# Side-chain substitutions in a minibinder against a protein E-like adhesin domain

A protein surface that mixes aromatic, aliphatic and charged side chains poses an awkward problem: a binder has to cover the greasy parts without burying polar groups that lack a partner. The target here was such a protein, a surface-adhesin protein E-like domain-containing protein from Pseudomonadota, and the binder had 64 residues. All structures and binding outcomes below were computed, and none was measured.

Target: MHKIFYLSVFFFLFPSHVFSEWNVIAENEEAKIFVDPGSIRKVDKGVKSIWALKNFKKDNRKINSRQFKLEFDCENDEFRRMIRVSFSGHFSSGLPIKDYFKPEDWRSIDDDELFKALFQKTCKKIN

Starting binder: QIPEKDIEKLRKLLEKLGAKEIKLENGPKGLLVFYVDKNDESKVYQLKNMEEFEKFYKSLEAEQ

The two are predicted to dock like this:
Amino acid sequence: MHKIFYLSVFFFLFPSHVFSEWNVIAENEEAKIFVDPGSIRKVDKGVKSIWALKNFKKDNRKINSRQFKLEFDCENDEFRRMIRVSFSGHFSSGLPIKDYFKPEDWRSIDDDELFKALFQKTCKKIN
Amino acid sequence: QIPEKDIEKLRKLLEKLGAKEIKLENGPKGLLVFYVDKNDESKVYQLKNMEEFEKFYKSLEAEQ
């Protein structure tokens, strides 16, 4: 009679940092903006970066999507674009056509309603 | 996401091949690769996963 049985349950720490798929953050008549919450990085004191995808709705364009690396200054309520890559296809498919790897100057988040929404996600402005 | 150690290997190989203005950045859809080659031609690629990275890397090694 086998009474000695113990089950070692290995809890695989699948990372709580493994996040859901991309979410639509903002939308207008031209495009939807998707974000990758798992791409958030602290890059300096009070400064975070995030990747976003702008996916254009109409197909008759030379550029049908763009990827952006954005930085947000969560202490001063500012943003800047660090990287922009334009693609011929939707959802960053097809050929990369143009890129800009030059950081822009800091701007107020109040200058752009779309980036203000991204700022709030990125800086976790909750309570 | 391409591991940073592999990105640095690619940077060194591109430098060895005479590439300039090298920018390598993991994006949400893959590694973004930008450089100007030895013939002053601008190159841009998106490597979606490790398989595409290895294929690209091996193709560059064959140019040495």

The starting binder had no reliably modelled position on the target. Each mutant was made from, and compared with, the best design so far, called the parent sequence.

## p.Gln46His

With p.Gln46His, predicted affinity stayed about where it was, and the parent sequence was kept. Neither the amide nor the imidazole at this site in the binder's third strand gave a credible complex, so there were no contacts to compare.

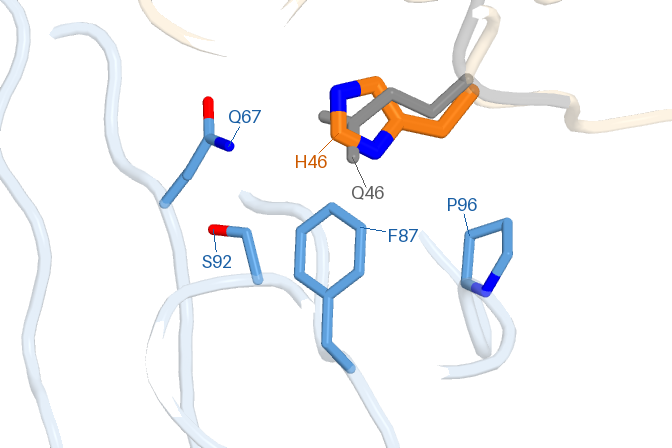
p.Gln46His near target Gln67 and Phe87, with the old side chain gray, the new one orange and target residues blue. Only one of the repeated predictions is pictured each time, with dashes for its possible hydrogen bonds; the text counts only contacts that most of the models share.

## p.Pro28Gln and p.Gln46Tyr

In silico, p.Pro28Gln with p.Gln46Tyr lowered affinity, and both were dropped. One freed the backbone of a binder loop, while the other put an aromatic ring on the third strand. Docking remained uncertain, and the loss could not be assigned to either.

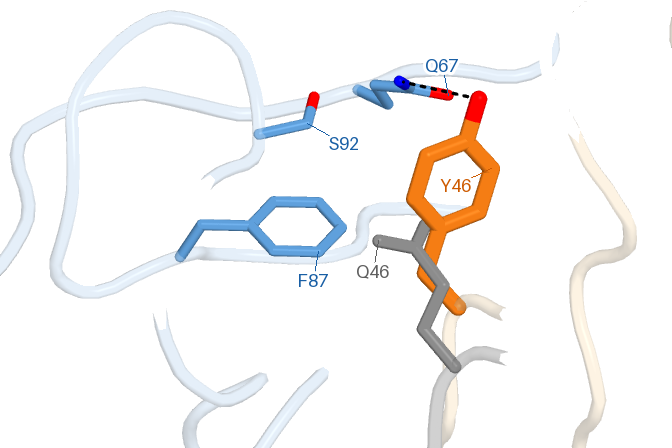
p.Gln46Tyr beside target Gln67, Phe87 and Ser92.

## p.Gly27Asn

Basically, p.Gly27Asn pushed predicted binding downward, and it was not kept. It added an amide to the loop just ahead of binder Pro28. With neither version convincingly placed, contacts offered no explanation.

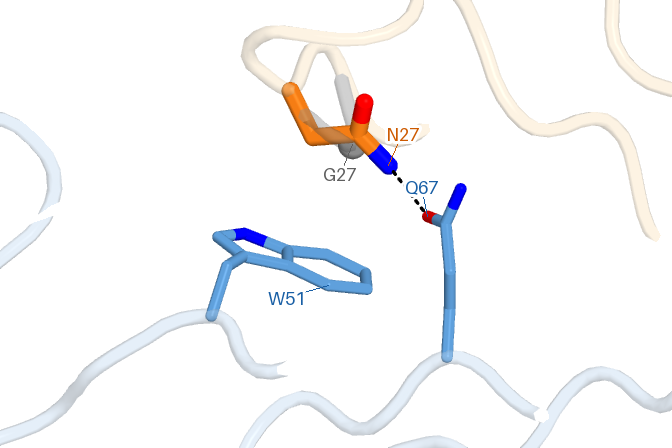
p.Gly27Asn with target Trp51 and Gln67.

## p.Gly27Asn and p.Pro28Ala

Together, p.Gly27Asn and p.Pro28Ala left the modelled hold on the target tighter, and this mutant became the parent sequence. A well-defined complex appeared. Binder Asn27 lay against target Trp51 and hydrogen-bonded to target Gln67, while binder Ala28 met target Trp22 and made a backbone hydrogen bond to target Asp36.

Alanine has the backbone NH that proline lacks, which plausibly allowed that bond to the carboxylate. Since Asn27 alone had hurt, the gain needed Ala28, though Ala28 was not tested here without Asn27.

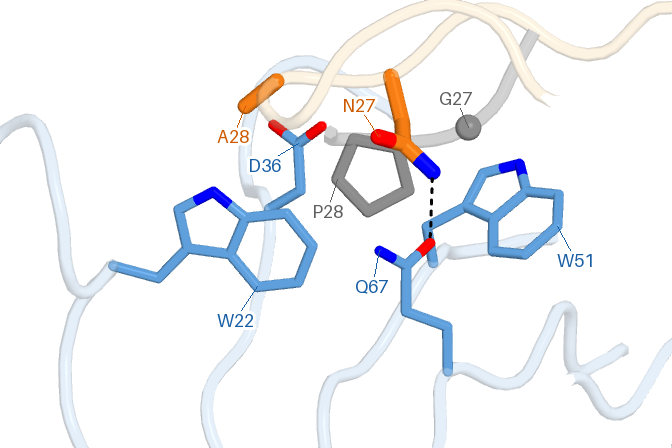
p.Gly27Asn and p.Pro28Ala with target Trp22, Asp36, Trp51 and Gln67.

## p.Lys23Ile and p.Ala28His

In the mutant carrying p.Lys23Ile and p.Ala28His, predicted recognition was far poorer, and the pair was discarded. Lys23, in the binder's first strand, had rested on target Phe101, and Ala28 had engaged target Trp22 and Asp36. Afterwards the complex could not be placed reliably. A branched residue at 23, a bulky ring at 28, or both could have been responsible.

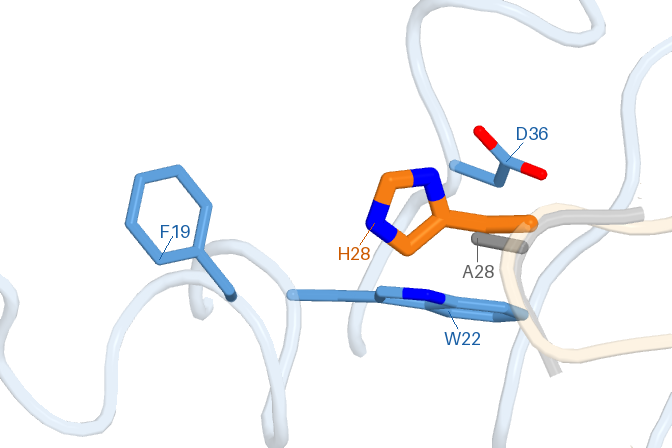
p.Ala28His, overlaid on the earlier design's pose, near target Phe19, Trp22 and Asp36.

## p.Leu32Met

Here p.Leu32Met lowered predicted binding, so leucine stayed. Leu32, in the binder's second strand, had sat against target Trp51, and with methionine the docking became uncertain. Both are hydrophobic, so leucine's compact, branched shape may have mattered.

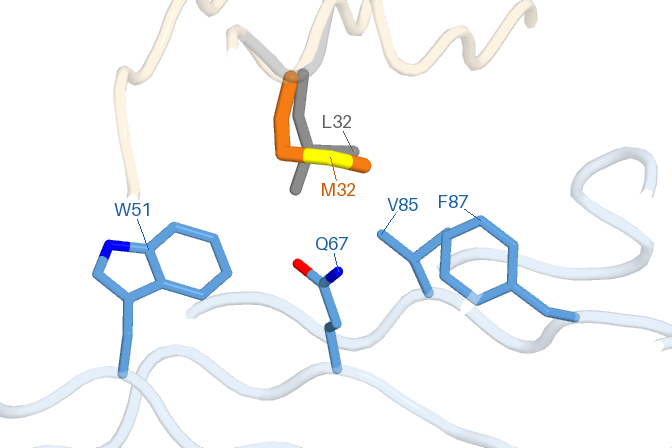
p.Leu32Met among target Trp51, Gln67, Val85 and Phe87.

## p.Glu21Ala

With p.Glu21Ala, computed affinity fell, and glutamate was retained. This binder loop residue had only grazed target Phe101, yet removing its carboxylate left no dependable complex. So faint a contact did not explain the loss.

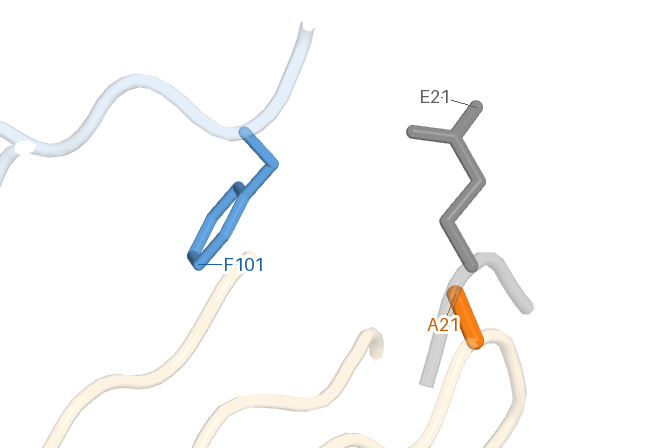
p.Glu21Ala near target Phe101.

## p.Lys29Ser

In silico, p.Lys29Ser raised affinity sharply, and it entered the parent sequence. In the binder's loop, Lys29 had leaned on target Trp22. Serine hydrogen-bonded to that residue instead, and neighbouring binder Ala28 gained side-by-side contact with target Asp36. Removing a long, charged side chain may have let the loop settle more closely, although the new bond could not simply be assumed to be the cause.

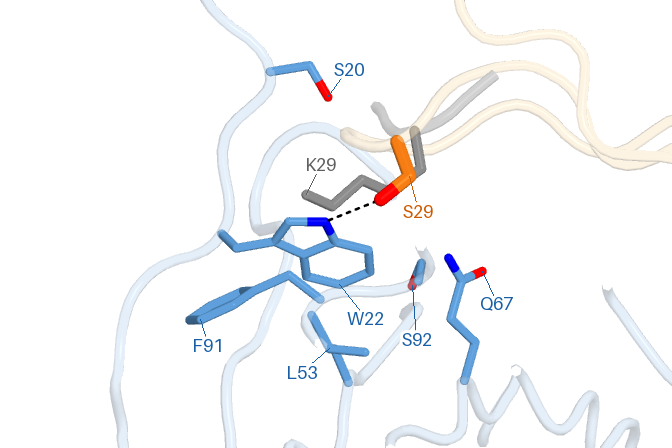
p.Lys29Ser with target Trp22, Leu53, Gln67 and Ser92.

## p.Gln1Met

Basically, p.Gln1Met moved predicted binding nowhere, and it was not adopted. The binder's first residue kept touching target Ser20 but lost its hydrogen bond to it, while binder Ser42 gained one to target Lys98. Either the changes offset each other or the terminus mattered little.

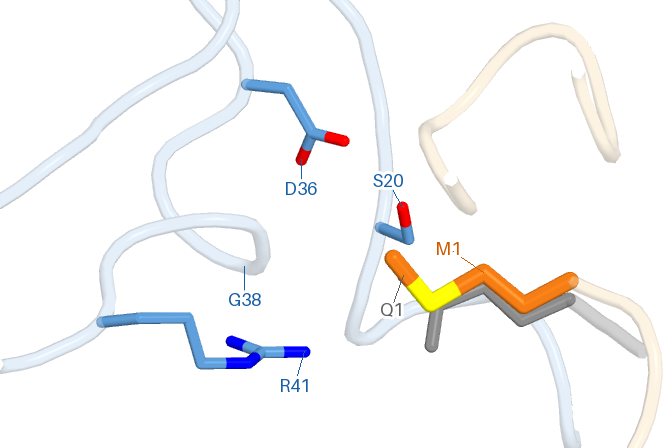
p.Gln1Met near target Ser20, Asp36 and Arg41.

## p.Glu25Ile

The substitution p.Glu25Ile left the modelled hold far looser and was rejected. Glu25, in the binder's first strand, had lain against target Trp51 and Lys69 and formed a salt bridge with the lysine. With isoleucine, no trustworthy complex remained. Isoleucine offers hydrocarbon to an indole but nothing to a positive charge, so the ion pair was probably important.

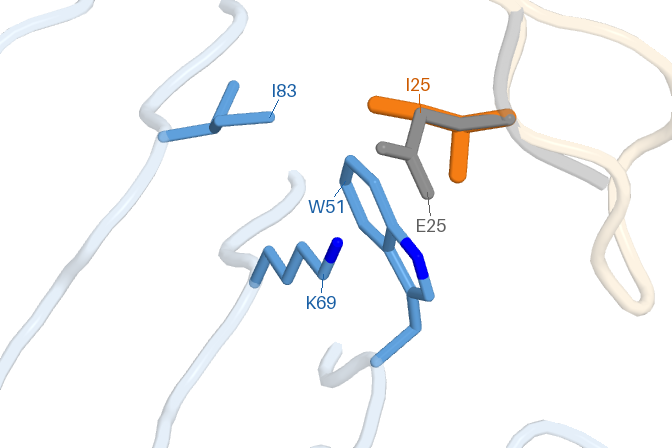
p.Glu25Ile, overlaid on the earlier design's pose, with target Trp51, Lys69 and Ile83.

## p.Ala28Tyr

In the p.Ala28Tyr mutant, predicted recognition was poorer, and alanine stayed. Tyrosine preserved the loop's contacts with target Ser20, Glu21 and Trp22 and the backbone bond to target Asp36, but no longer nestled against that aspartate. The ring apparently fitted less well than a methyl group.

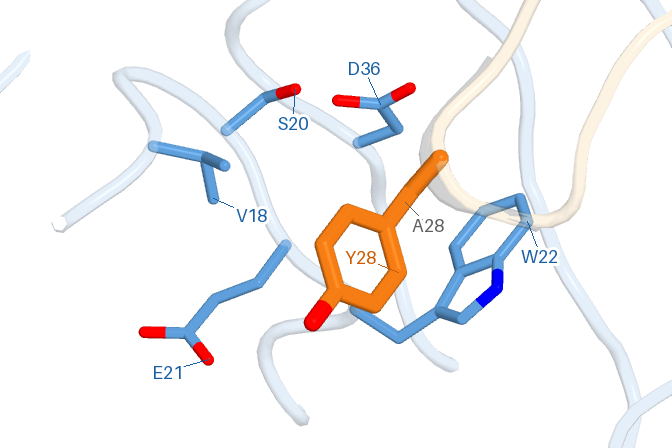
p.Ala28Tyr with target Ser20, Glu21, Trp22 and Asp36.

## p.Ser29Trp

Here p.Ser29Trp kept predicted binding roughly steady, and the parent sequence stood. In place of serine's hydrogen bond to target Trp22, the indole spread across target Trp22, Val35, Asp36, Trp51, Ala52, Leu53 and Gln67. Meanwhile, binder Glu25, Asn27 and Ala28 lost close contact with target Lys69, Trp22 and Glu21, respectively. The extra buried surface seemed to be paid for by its neighbours.

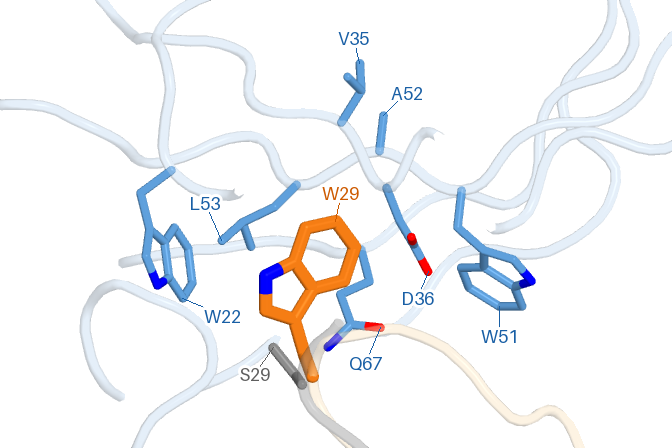
p.Ser29Trp among target Trp22, Val35, Trp51, Leu53 and Gln67.

## p.Ala28Leu

With p.Ala28Leu, predicted affinity fell, and the substitution was dropped. Leucine touched the same target residues as alanine, namely Ser20, Glu21, Trp22 and Asp36, and kept the backbone bond. The contacts therefore gave no reason, but together with tyrosine the result suggested that bulk was unwelcome at this largely polar spot.

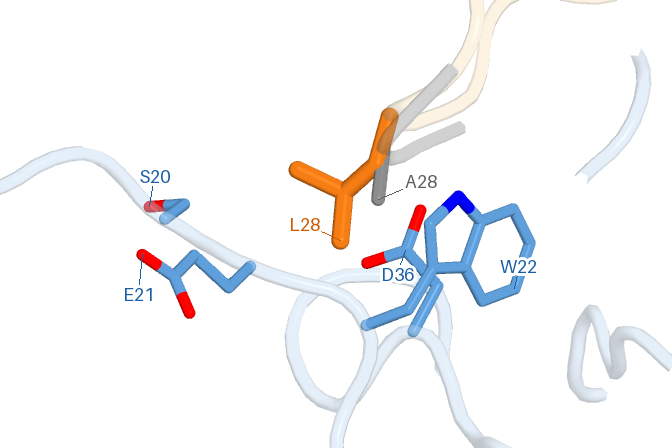
p.Ala28Leu with target Ser20, Glu21, Trp22 and Asp36.

## p.Ser29Gln

In silico, p.Ser29Gln lowered affinity steeply, so serine remained. Glutamine gave up the hydrogen bond to target Trp22, touched that residue and target Ser92, and bonded to the backbone of target Phe91. Binder Glu25 lost its snug contact with target Lys69.

Size alone could not explain this, because tryptophan had been tolerated. Perhaps glutamine disturbed the loop without burying enough hydrophobic surface to compensate.

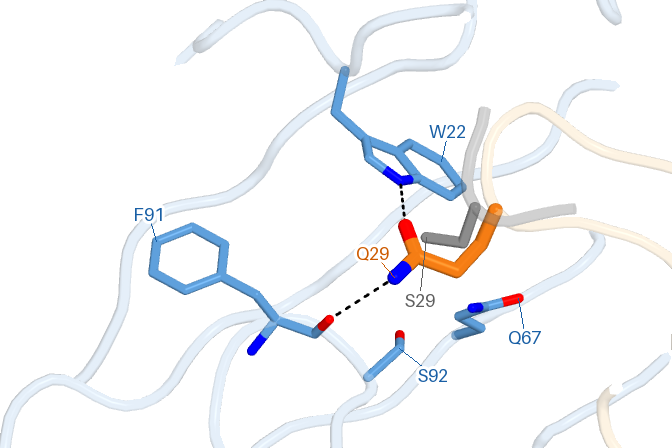
p.Ser29Gln with target Trp22, Gln67, Phe91 and Ser92.

## p.Leu32Pro

Basically, p.Leu32Pro pushed predicted binding far downward, and it was discarded. Leucine's contact with target Trp51 gave way to an unreliable complex. Proline lacks a backbone NH and fits poorly within a strand, so it may have distorted the binder's sheet as well as removing the leucine surface.

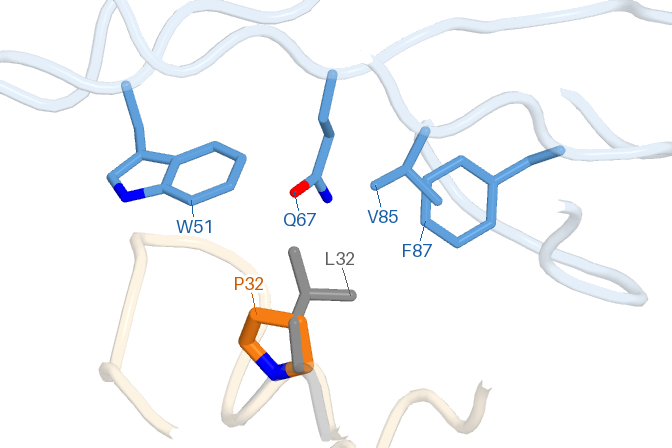
p.Leu32Pro, overlaid on the earlier design's pose, near target Trp51, Val85 and Phe87.

## p.Phe34Leu

The substitution p.Phe34Leu left the modelled hold tighter and was carried into the parent sequence. Phe34, in the binder's second strand, had contacted target Ile83, Val85, Lys98 and Phe101, whereas leucine only brushed the first two. However, binder Lys23 now reached target Ile83, and binder Leu32 reached target Val85. The ring may have been propping the surfaces apart, so that a smaller residue let its neighbours close in.

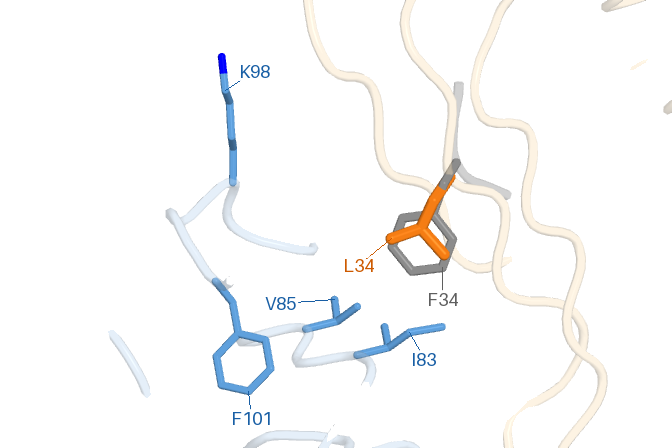
p.Phe34Leu with target Ile83, Val85, Lys98 and Phe101.

## p.Ser29Ala

In the p.Ser29Ala mutant, predicted recognition about equalled that of the parent sequence, which was kept. Ser29 had by then been hydrogen-bonding to target Trp22 and Gln67. Alanine merely skimmed those residues and target Ser92, while binder Ala28 picked up target Ser20. The hydroxyl thus looked dispensable, suggesting that serine's earlier gain owed more to removing lysine.

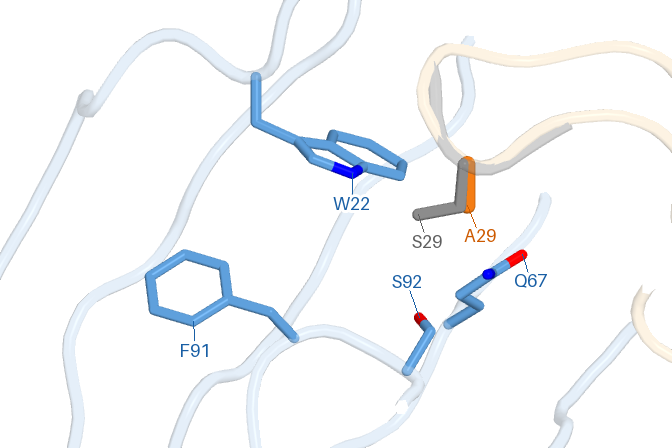
p.Ser29Ala with target Trp22, Gln67 and Ser92.

## p.Leu32Trp and p.Ser42Glu

Here p.Leu32Trp with p.Ser42Glu greatly lowered predicted binding, and neither was kept. Binder Trp32 retained leucine's contacts with target Trp51 and Val85, added target Phe87 and hydrogen-bonded to target Gln67. In the binder's third strand, Ser42 had scarcely reached target Lys98, while Glu42 made a backbone hydrogen bond to it and met target Phe101, as did binder Leu34.

Against that, binder Gln46 lost target Gln67 and Phe87, and binder Lys23 lost target Ile83. The indole may have displaced Gln46, but the two substitutions were never separated.

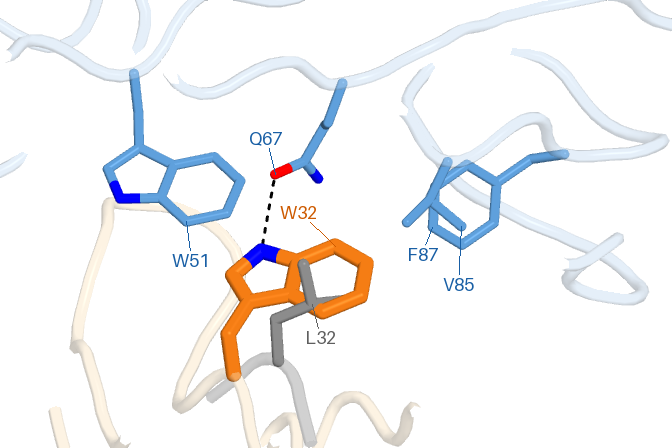
p.Leu32Trp among target Trp51, Gln67, Val85 and Phe87.

## p.Ala28Pro

With p.Ala28Pro, predicted affinity fell heavily, and alanine was retained. Proline still touched target Glu21, Trp22 and Asp36 and added Ser20, but the backbone bond to Asp36 vanished. Binder Glu25 and Asn27 also lost close contact with target Lys69 and Trp51, respectively. This reversal supported the idea that a free backbone NH at 28 helped anchor the loop.

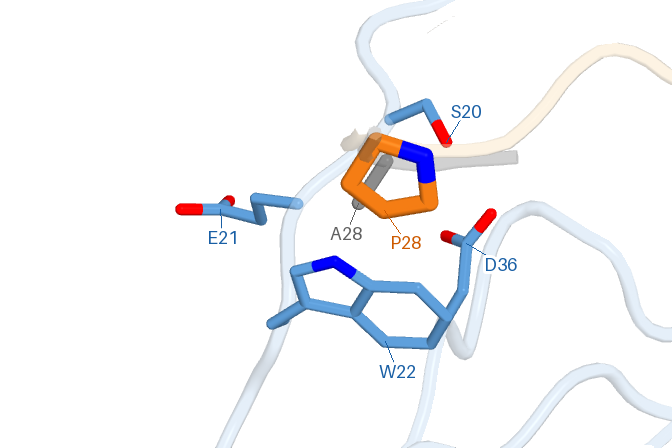
p.Ala28Pro with target Ser20, Glu21, Trp22 and Asp36.

## The resulting design

The best design overall carried p.Gly27Asn, p.Pro28Ala, p.Lys29Ser and p.Phe34Leu. It was predicted to bind far better than the start, with a confidently modelled interface.

Final binder: QIPEKDIEKLRKLLEKLGAKEIKLENNASGLLVLYVDKNDESKVYQLKNMEEFEKFYKSLEAEQ

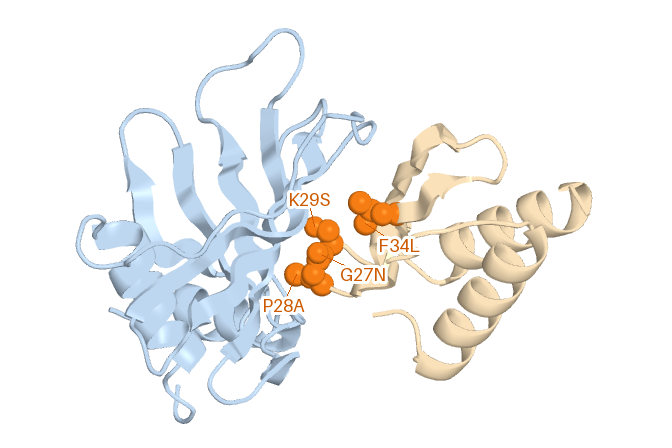
The final complex, with the target pale blue, the binder pale orange and side chains that differ from the start as orange spheres.

## What this target wants from a binder

The predictions favored a compact loop at binder positions 27 to 29. Asn27 lay against target Trp22 and Trp51 and bonded to target Gln67. Position 28 did best as alanine, small and able to offer its backbone to target Asp36. At 29, serine and alanine were comparable, and tryptophan brought no net gain.

On the binder's strands, the models favored an acid at 25 to pair with target Lys69, leucine at 32 against target Trp51 and Val85, and leucine over phenylalanine at 34. Binder Lys23 covered target Ile83, Val44 met target Val85, Pro96 and Lys98, and Gln46 engaged target Gln67 and Phe87, although the individual value of these three was not established.

The predictions argued against proline or bulk at 28, lysine or glutamine at 29, methionine or proline at 32, isoleucine at 25 and alanine at 21. Larger side chains often touched more of the target without improving predicted binding, so each was best judged by what happened to its neighbours' contacts as well as its own.